Interviewer: This site mixes exposed hydrophobic side chains with lysines, an arginine and an aspartate. How does a binder cover the oily surface while accommodating the charges?

Designer: That is the problem posed by these helices in the Importin N-terminal domain of Drosophila melanogaster Exportin-2. The structures and binding effects we discuss are computed predictions, not measurements.

Interviewer: The target sequence is: AEKLLESTELQQNYPILLLNLIDKAQMDMTTRVAGAIAFKNYIKRNWAAHLDSDGPDRIHESDRNTIKTLIVTLMLH

The starting minibinder, 78 residues long, is: SKARVIEVAYEILSILENDDEEGDIGFFEKLIDIMLNFDDDSEEGDMEFALFFRAMFSGSREEQIQALRDYISFLKNN

Each variant is made from the best design so far, the baseline, and compared with it. What happens with the binder substitutions D24K and M35I in helix 2, plus F38N in the following loop?

Designer: Predicted affinity increases, and this becomes the baseline. Binder position 24 trades contact with target V72 and a hydrogen bond to H77 for packing against L76. Binder I35 covers target F39, K40 and I43 as methionine does, while N38 keeps the backbone hydrogen bond to target K44. Binder E29 also gains a salt bridge to target K68. No substitution can be credited separately.

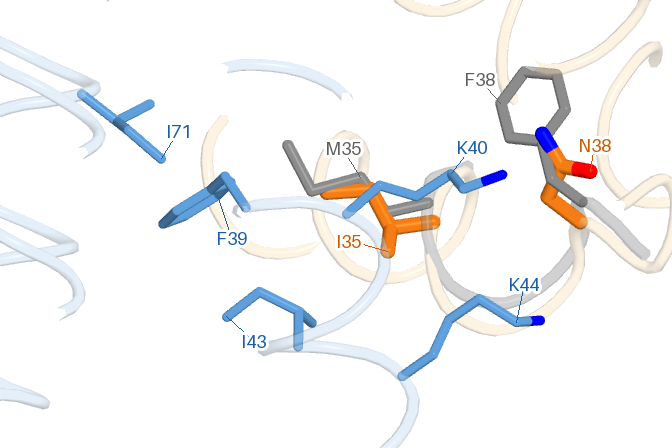
M35I and F38N near target F39, K40, I43 and K44, with old side chains gray, new ones orange and target residues blue. The close-ups each come from a single predicted structure, whose polar contacts are dashed; the text goes by what most predictions agree on, which may be fewer bonds.

Interviewer: What about D46N alone, in helix 3?

Designer: It decreases predicted affinity. Asparagine still rests against target I37, but the salt bridge to target K40 becomes a hydrogen bond. Since the shapes are so similar, the negative charge probably helps here.

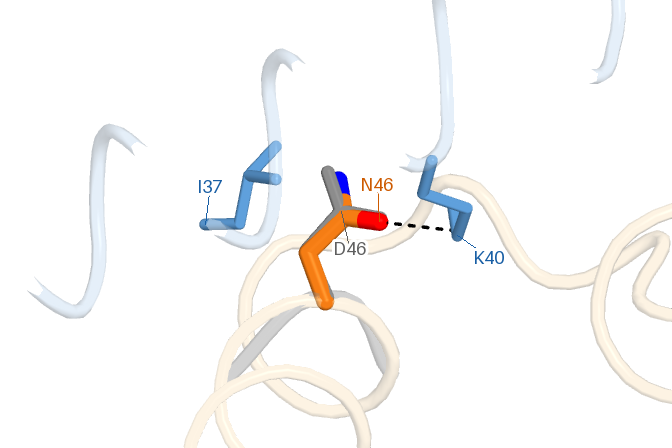
D46N beside target I37 and K40.

Interviewer: And F27L and I35M in helix 2, with Y71L in helix 4?

Designer: Predicted affinity decreases sharply. The smaller binder L27 reaches target M75 but no longer L76. Binder M35 keeps the same partners, and position 71 has no consistent target contact either way. Reduced coverage or altered packing within the binder could contribute, but the contacts hardly explain so large a drop.

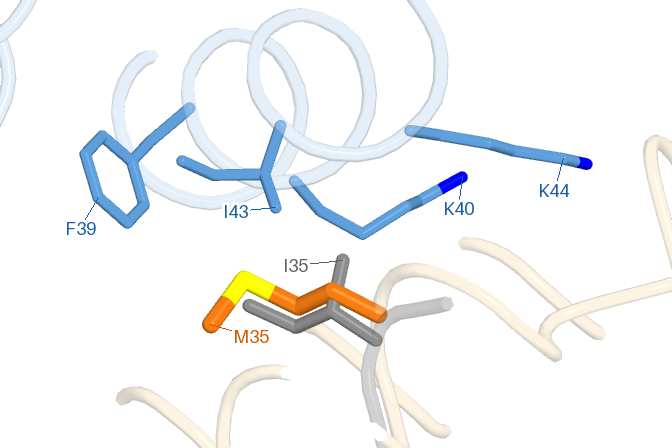
I35M with target F39, K40, I43 and K44.

Interviewer: How does A50W, in helix 3, fare?

Designer: There is a decrease in predicted affinity. Alanine sits against target V33 and I37, whereas tryptophan meets R32, V33 and A36. Neighbouring binder residues lose contacts, M47 with target V33 and F53 with target A36, which suggests that the large ring crowds them out.

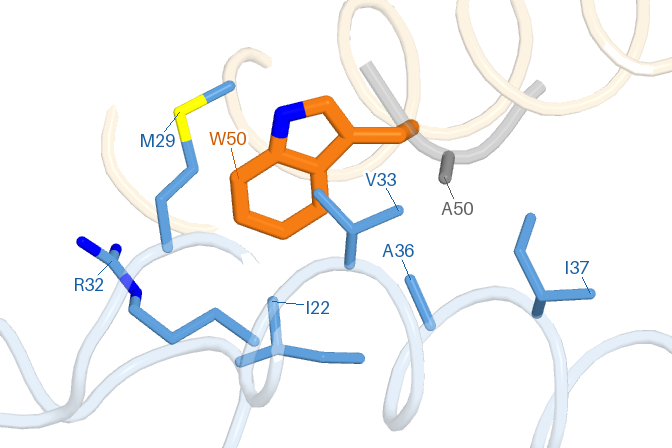
A50W among target R32, V33, A36 and I37.

Interviewer: Suppose F27L comes with D46T and R54V, both in helix 3.

Designer: Together they decrease predicted affinity. Binder V54 removes a positive charge near target R32 and adds contact with V33, and binder L27 retains target M75 and L76. However, binder T46 cannot form the salt bridge to target K40, and E29 loses its bridge to target K68. Those losses may outweigh any relief from repulsion.

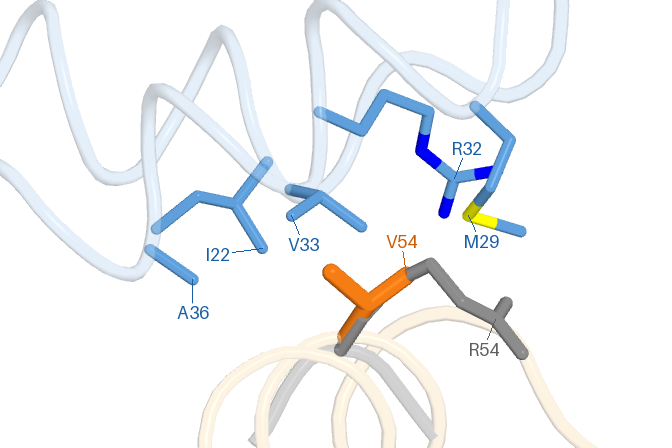
R54V near target I22, M29, R32 and V33.

Interviewer: What comes of F28V in helix 2, N38W in the loop and F57K in helix 3?

Designer: Predicted affinity decreases. Binder V28 loses target W47 and I67, while W38 adds packing against target K40. Binder K57 forms a salt bridge with target D23 but gives up I22, L74 and M75. The new ion pair may be poor compensation for that hydrophobic coverage, though the three effects are entangled.

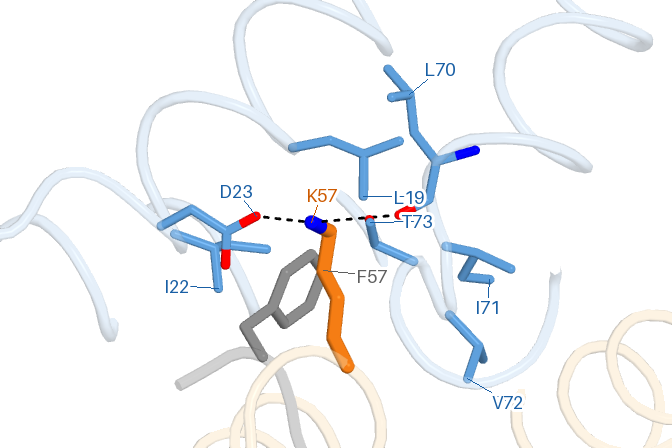
F57K with target L19, I22, D23, L70 and I71.

Interviewer: And F57Y by itself?

Designer: That also decreases predicted affinity. Tyrosine keeps all of phenylalanine's partners and adds target I71, while binder I32 loses target I43. The contacts offer no clear explanation, but moving a hydroxyl from water into mostly nonpolar surroundings could be costly.

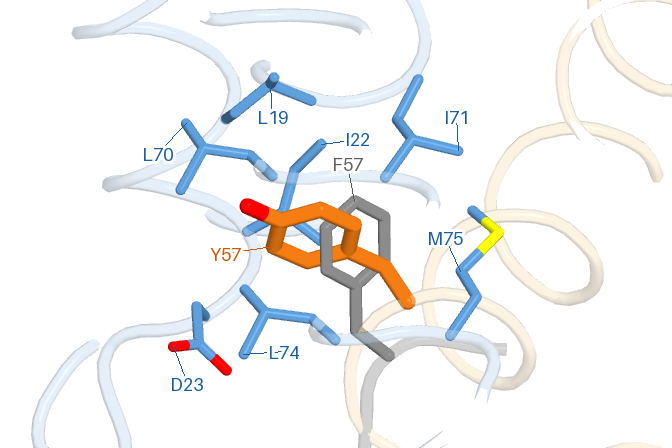
F57Y among target L19, I22, D23, I71, L74 and M75.

Interviewer: How about E29Q in helix 2, with D46Q and F49E in helix 3?

Designer: This variant's predicted affinity decreases. Binder Q29 loses the salt bridge to target K68. Binder Q46 leaves target I37 and offers K40 only a hydrogen bond. Although binder E49 makes a new salt bridge to that lysine, it apparently cannot offset the other changes, including removal of an aromatic ring.

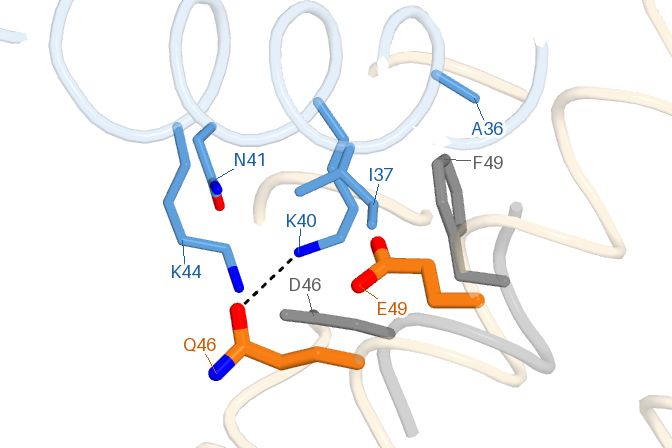
D46Q and F49E near target A36, I37 and K40.

Interviewer: What if F27L and F28G accompany A55K in helix 3?

Designer: Predicted affinity is essentially unchanged. Binder L27 loses target L76, and position 55 has no stable target partner before or after. Binder F28 lies against target W47, I67, K68 and I71, whereas glycine only grazes the surface. Meanwhile, binder I32 gains target F39 and I71, perhaps compensating for the missing ring. The baseline stays.

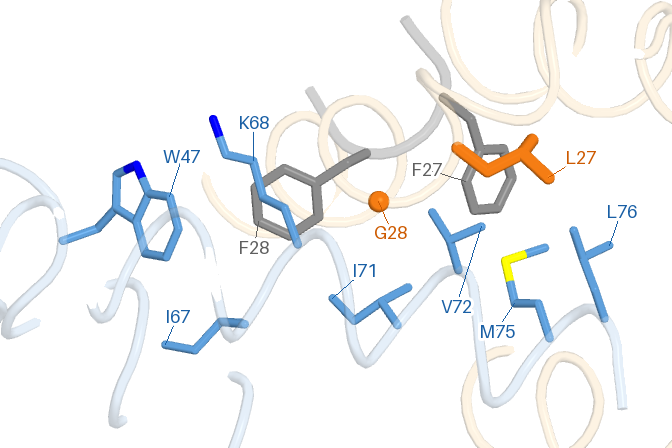
F28G and F27L with target W47, K68, I71, M75 and L76.

Interviewer: Take F28W and I35E, with D41Y in the loop.

Designer: Here predicted affinity decreases. Binder W28 loses target W47 and I67 despite its size. Binder position 41 exchanges a salt bridge to target K40 for packing and a hydrogen bond with K44. Binder E35 stays against target F39 and I43, where burying a carboxylate is one plausible penalty.

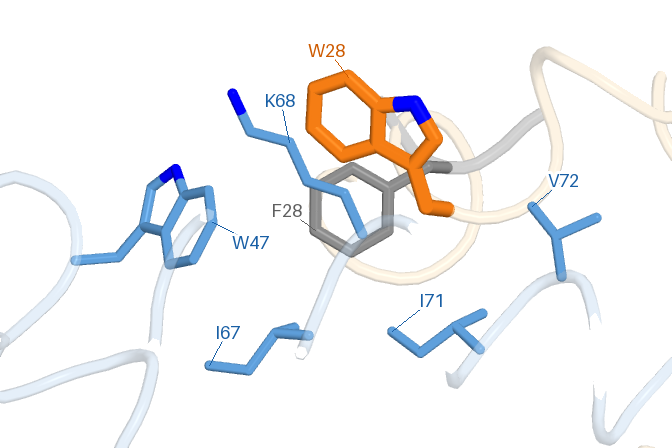
F28W beside target W47, I67, K68, I71 and V72.

Interviewer: What does A50F do alone?

Designer: It decreases predicted affinity. The ring reaches target I22, M29, R32, V33 and A36, but leaves I37. Binder D46 and E29 also lose their salt bridges to target K40 and K68. As with tryptophan, extra bulk seems to gain local contacts at the expense of the wider fit.

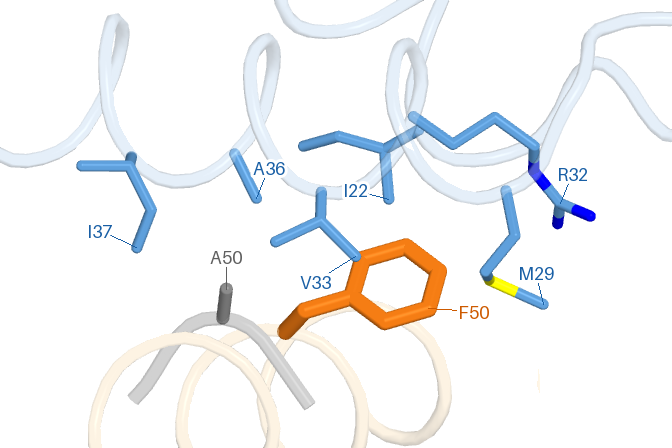
A50F among target I22, M29, R32, V33 and A36.

Interviewer: And the combination of F28G, D46N and R54V?

Designer: Predicted affinity increases, so all three enter the baseline. Binder G28 gives up most of the ring's contacts, and I32 again picks up target F39 and I71. Binder N46 hydrogen-bonds to target K40 in place of the salt bridge. Binder V54 touches target M29 and R32 without arginine's like charge.

Repacking and reduced repulsion may work together. Each substitution also occurs in a variant that brings no improvement, so the benefit appears to depend on context.

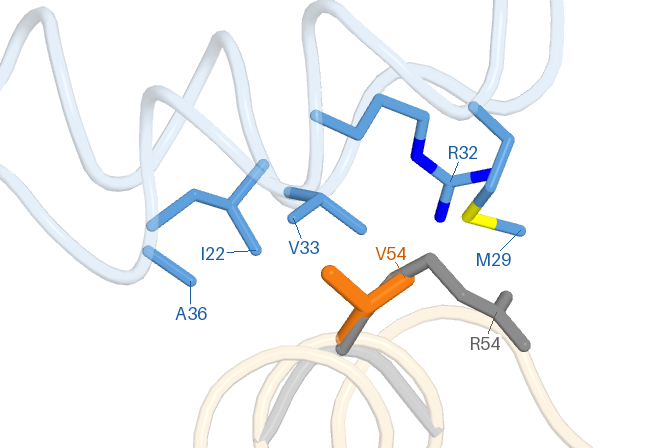
R54V with target I22, M29, R32, V33 and A36.

Interviewer: From that baseline, what about D40W in the loop, with F49V and V54Y?

Designer: A large decrease in predicted affinity follows. Binder W40 touches target N41 and loses the backbone hydrogen bond to target K40. Binder V49 still meets that lysine, and Y54 adds target V33. Farther away, binder L31 loses target M75, and I32 loses target F39 and I43, suggesting that helix 2 sits less well.

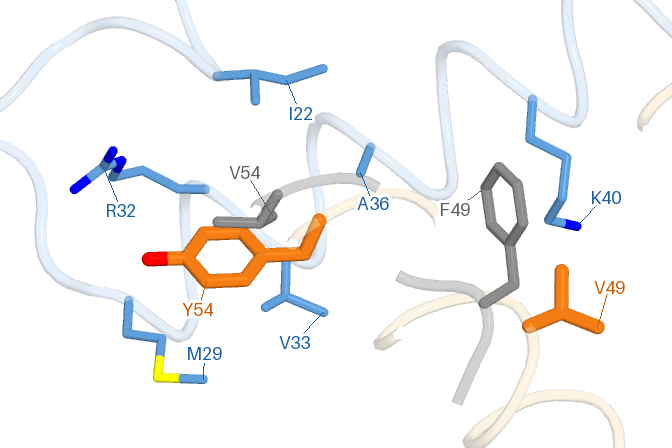
V54Y and F49V near target M29, R32, V33 and K40.

Interviewer: How does F57I compare?

Designer: It increases predicted affinity and is carried forward. Isoleucine keeps target I22, D23, I71 and L74 while releasing L19 and M75, and binder S58 gains contact with target D23. A compact, branched hydrophobic side chain may fit here better than a ring, even with fewer partners.

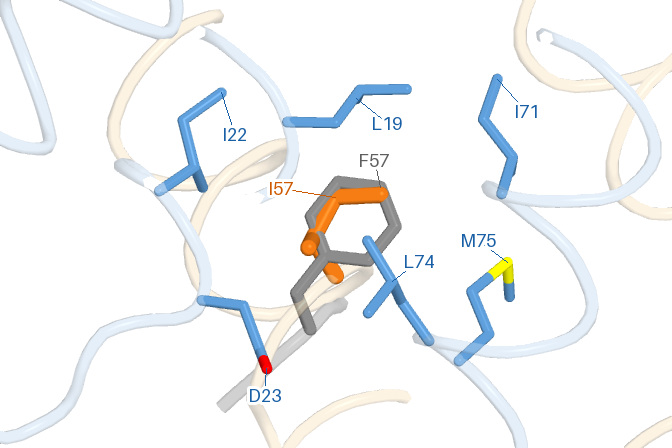
F57I among target L19, I22, D23, I71, L74 and M75.

Interviewer: What happens with I32D in helix 2, plus A50T and V54W?

Designer: Predicted affinity decreases steeply. The binder cannot be placed reliably, so its new contacts are unknown. In the baseline, I32 covers target F39, I43, W47 and I71, an unlikely home for aspartate. Binder A50 faces target V33 and I37, and V54 faces target I22, M29 and R32, so added bulk at either could also contribute.

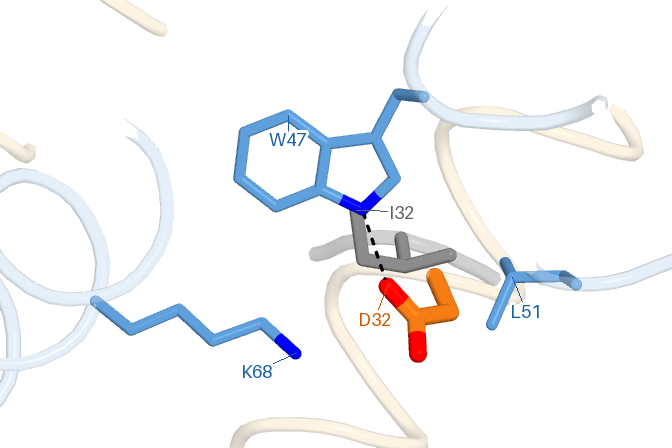
I32D near target W47, L51 and K68, with the old binder superimposed on the new pose.

Interviewer: And L36I in helix 2, together with D40E and A50W?

Designer: The combination decreases predicted affinity. Binder I36 keeps target W47, trades I43 for A48 and adds a backbone hydrogen bond to K44. Binder E40 loses its backbone bond to target K40. Binder W50 extends onto target A36 and K40, while N46 loses target I37. That fits crowding at position 50, without isolating it.

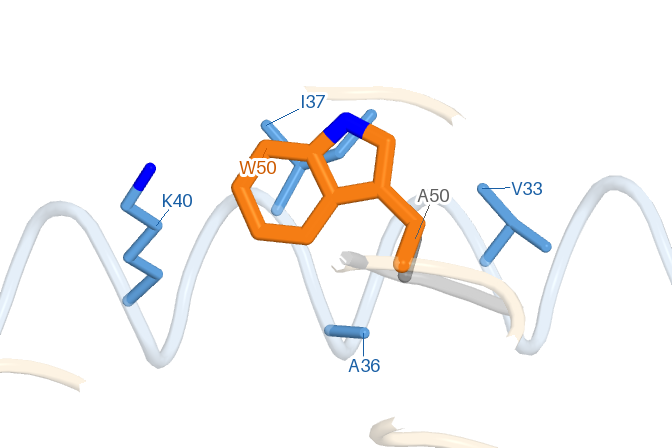
A50W beside target V33, A36, I37 and K40.

Interviewer: Consider L31M in helix 2, N38Y in the loop and E48Q in helix 3.

Designer: Predicted affinity holds about level, and the baseline is retained. Binder M31 keeps target I71 and M75, and position 48 has no lasting target contact in either form. Binder Y38 preserves packing with target K40 and the backbone hydrogen bond to K44. That bond survives every side chain tried at position 38, which may explain the tolerance.

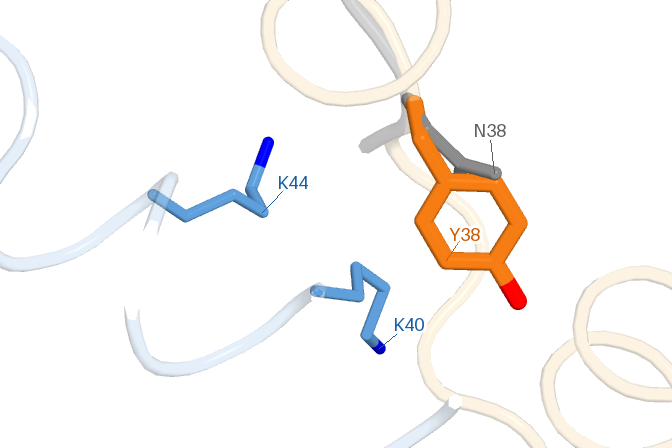
N38Y with target K40 and K44.

Interviewer: What about F49L and V54A, with Q64V in helix 4?

Designer: They greatly decrease predicted affinity. Binder L49 still touches target K40, but A54 gives up packing against target I22, M29 and R32, making only a backbone hydrogen bond to R32. Binder V64 lacks the amide that bonds to the backbone of target M75. Binder I32 also loses target F39 and I43, so the cost may be spread across the interface.

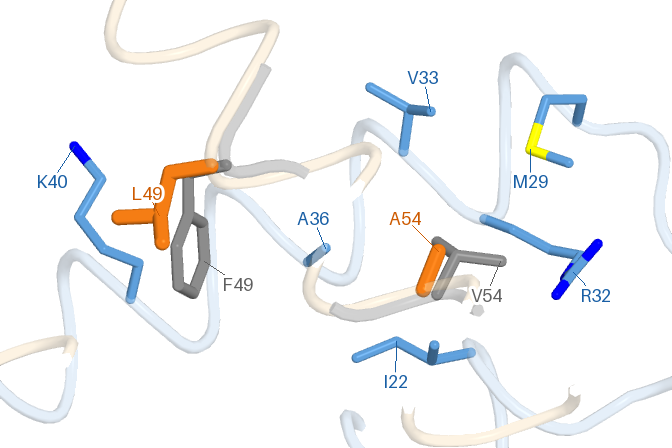
V54A and F49L near target I22, M29, R32 and K40.

Interviewer: Which design is best overall?

Designer: The one carrying D24K, F28G, M35I, F38N, D46N, R54V and F57I. Its predicted affinity is far above that of the start, and its interface is modelled with confidence.

Its sequence is: SKARVIEVAYEILSILENDDEEGKIGFGEKLIDIILNNDDDSEEGNMEFALFFVAMISGSREEQIQALRDYISFLKNN

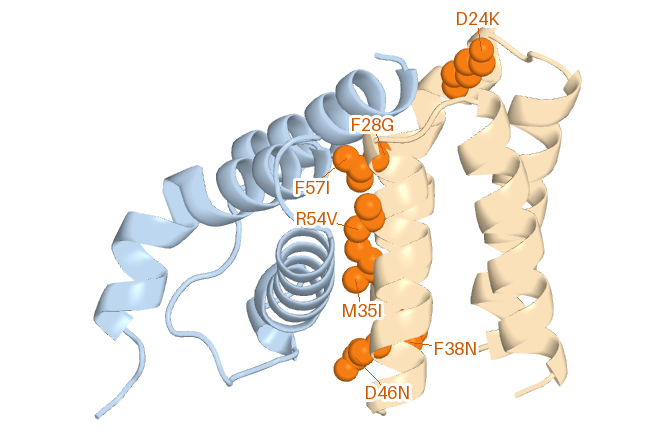
The whole final complex, with the target pale blue, the binder pale orange and side chains that differ from the start as orange spheres.

Interviewer: So what does this target want from a binder?

Designer: The predictions favor a closely fitted hydrophobic face. On binder helix 2, F27 and L31 together cover target I71, M75 and L76, while I32, I35 and L36 cover target F39, I43 and W47. Binder position 28 needs no ring. On helix 3, they favor a small A50, isoleucine at 57 and, on evidence from combined substitutions, valine at 54. Binder F49 lies against target K40, and F53 against target L19, I22, A36 and F39.

Polar contacts complete the interface. Binder loop residues 38 to 40 engage target K40 and K44, and binder Q64 bonds to the backbone of target M75. Binder position 46 suits a polar partner for target K40: aspartate wins the isolated comparison, although the best design has asparagine.

The predictions argue most directly against aromatic bulk at binder position 50 and tyrosine at 57. More tentatively, because other substitutions accompany them, they disfavor charges at 32, 35 or 57, very large or very small residues at 54, and replacing F49 or Q64.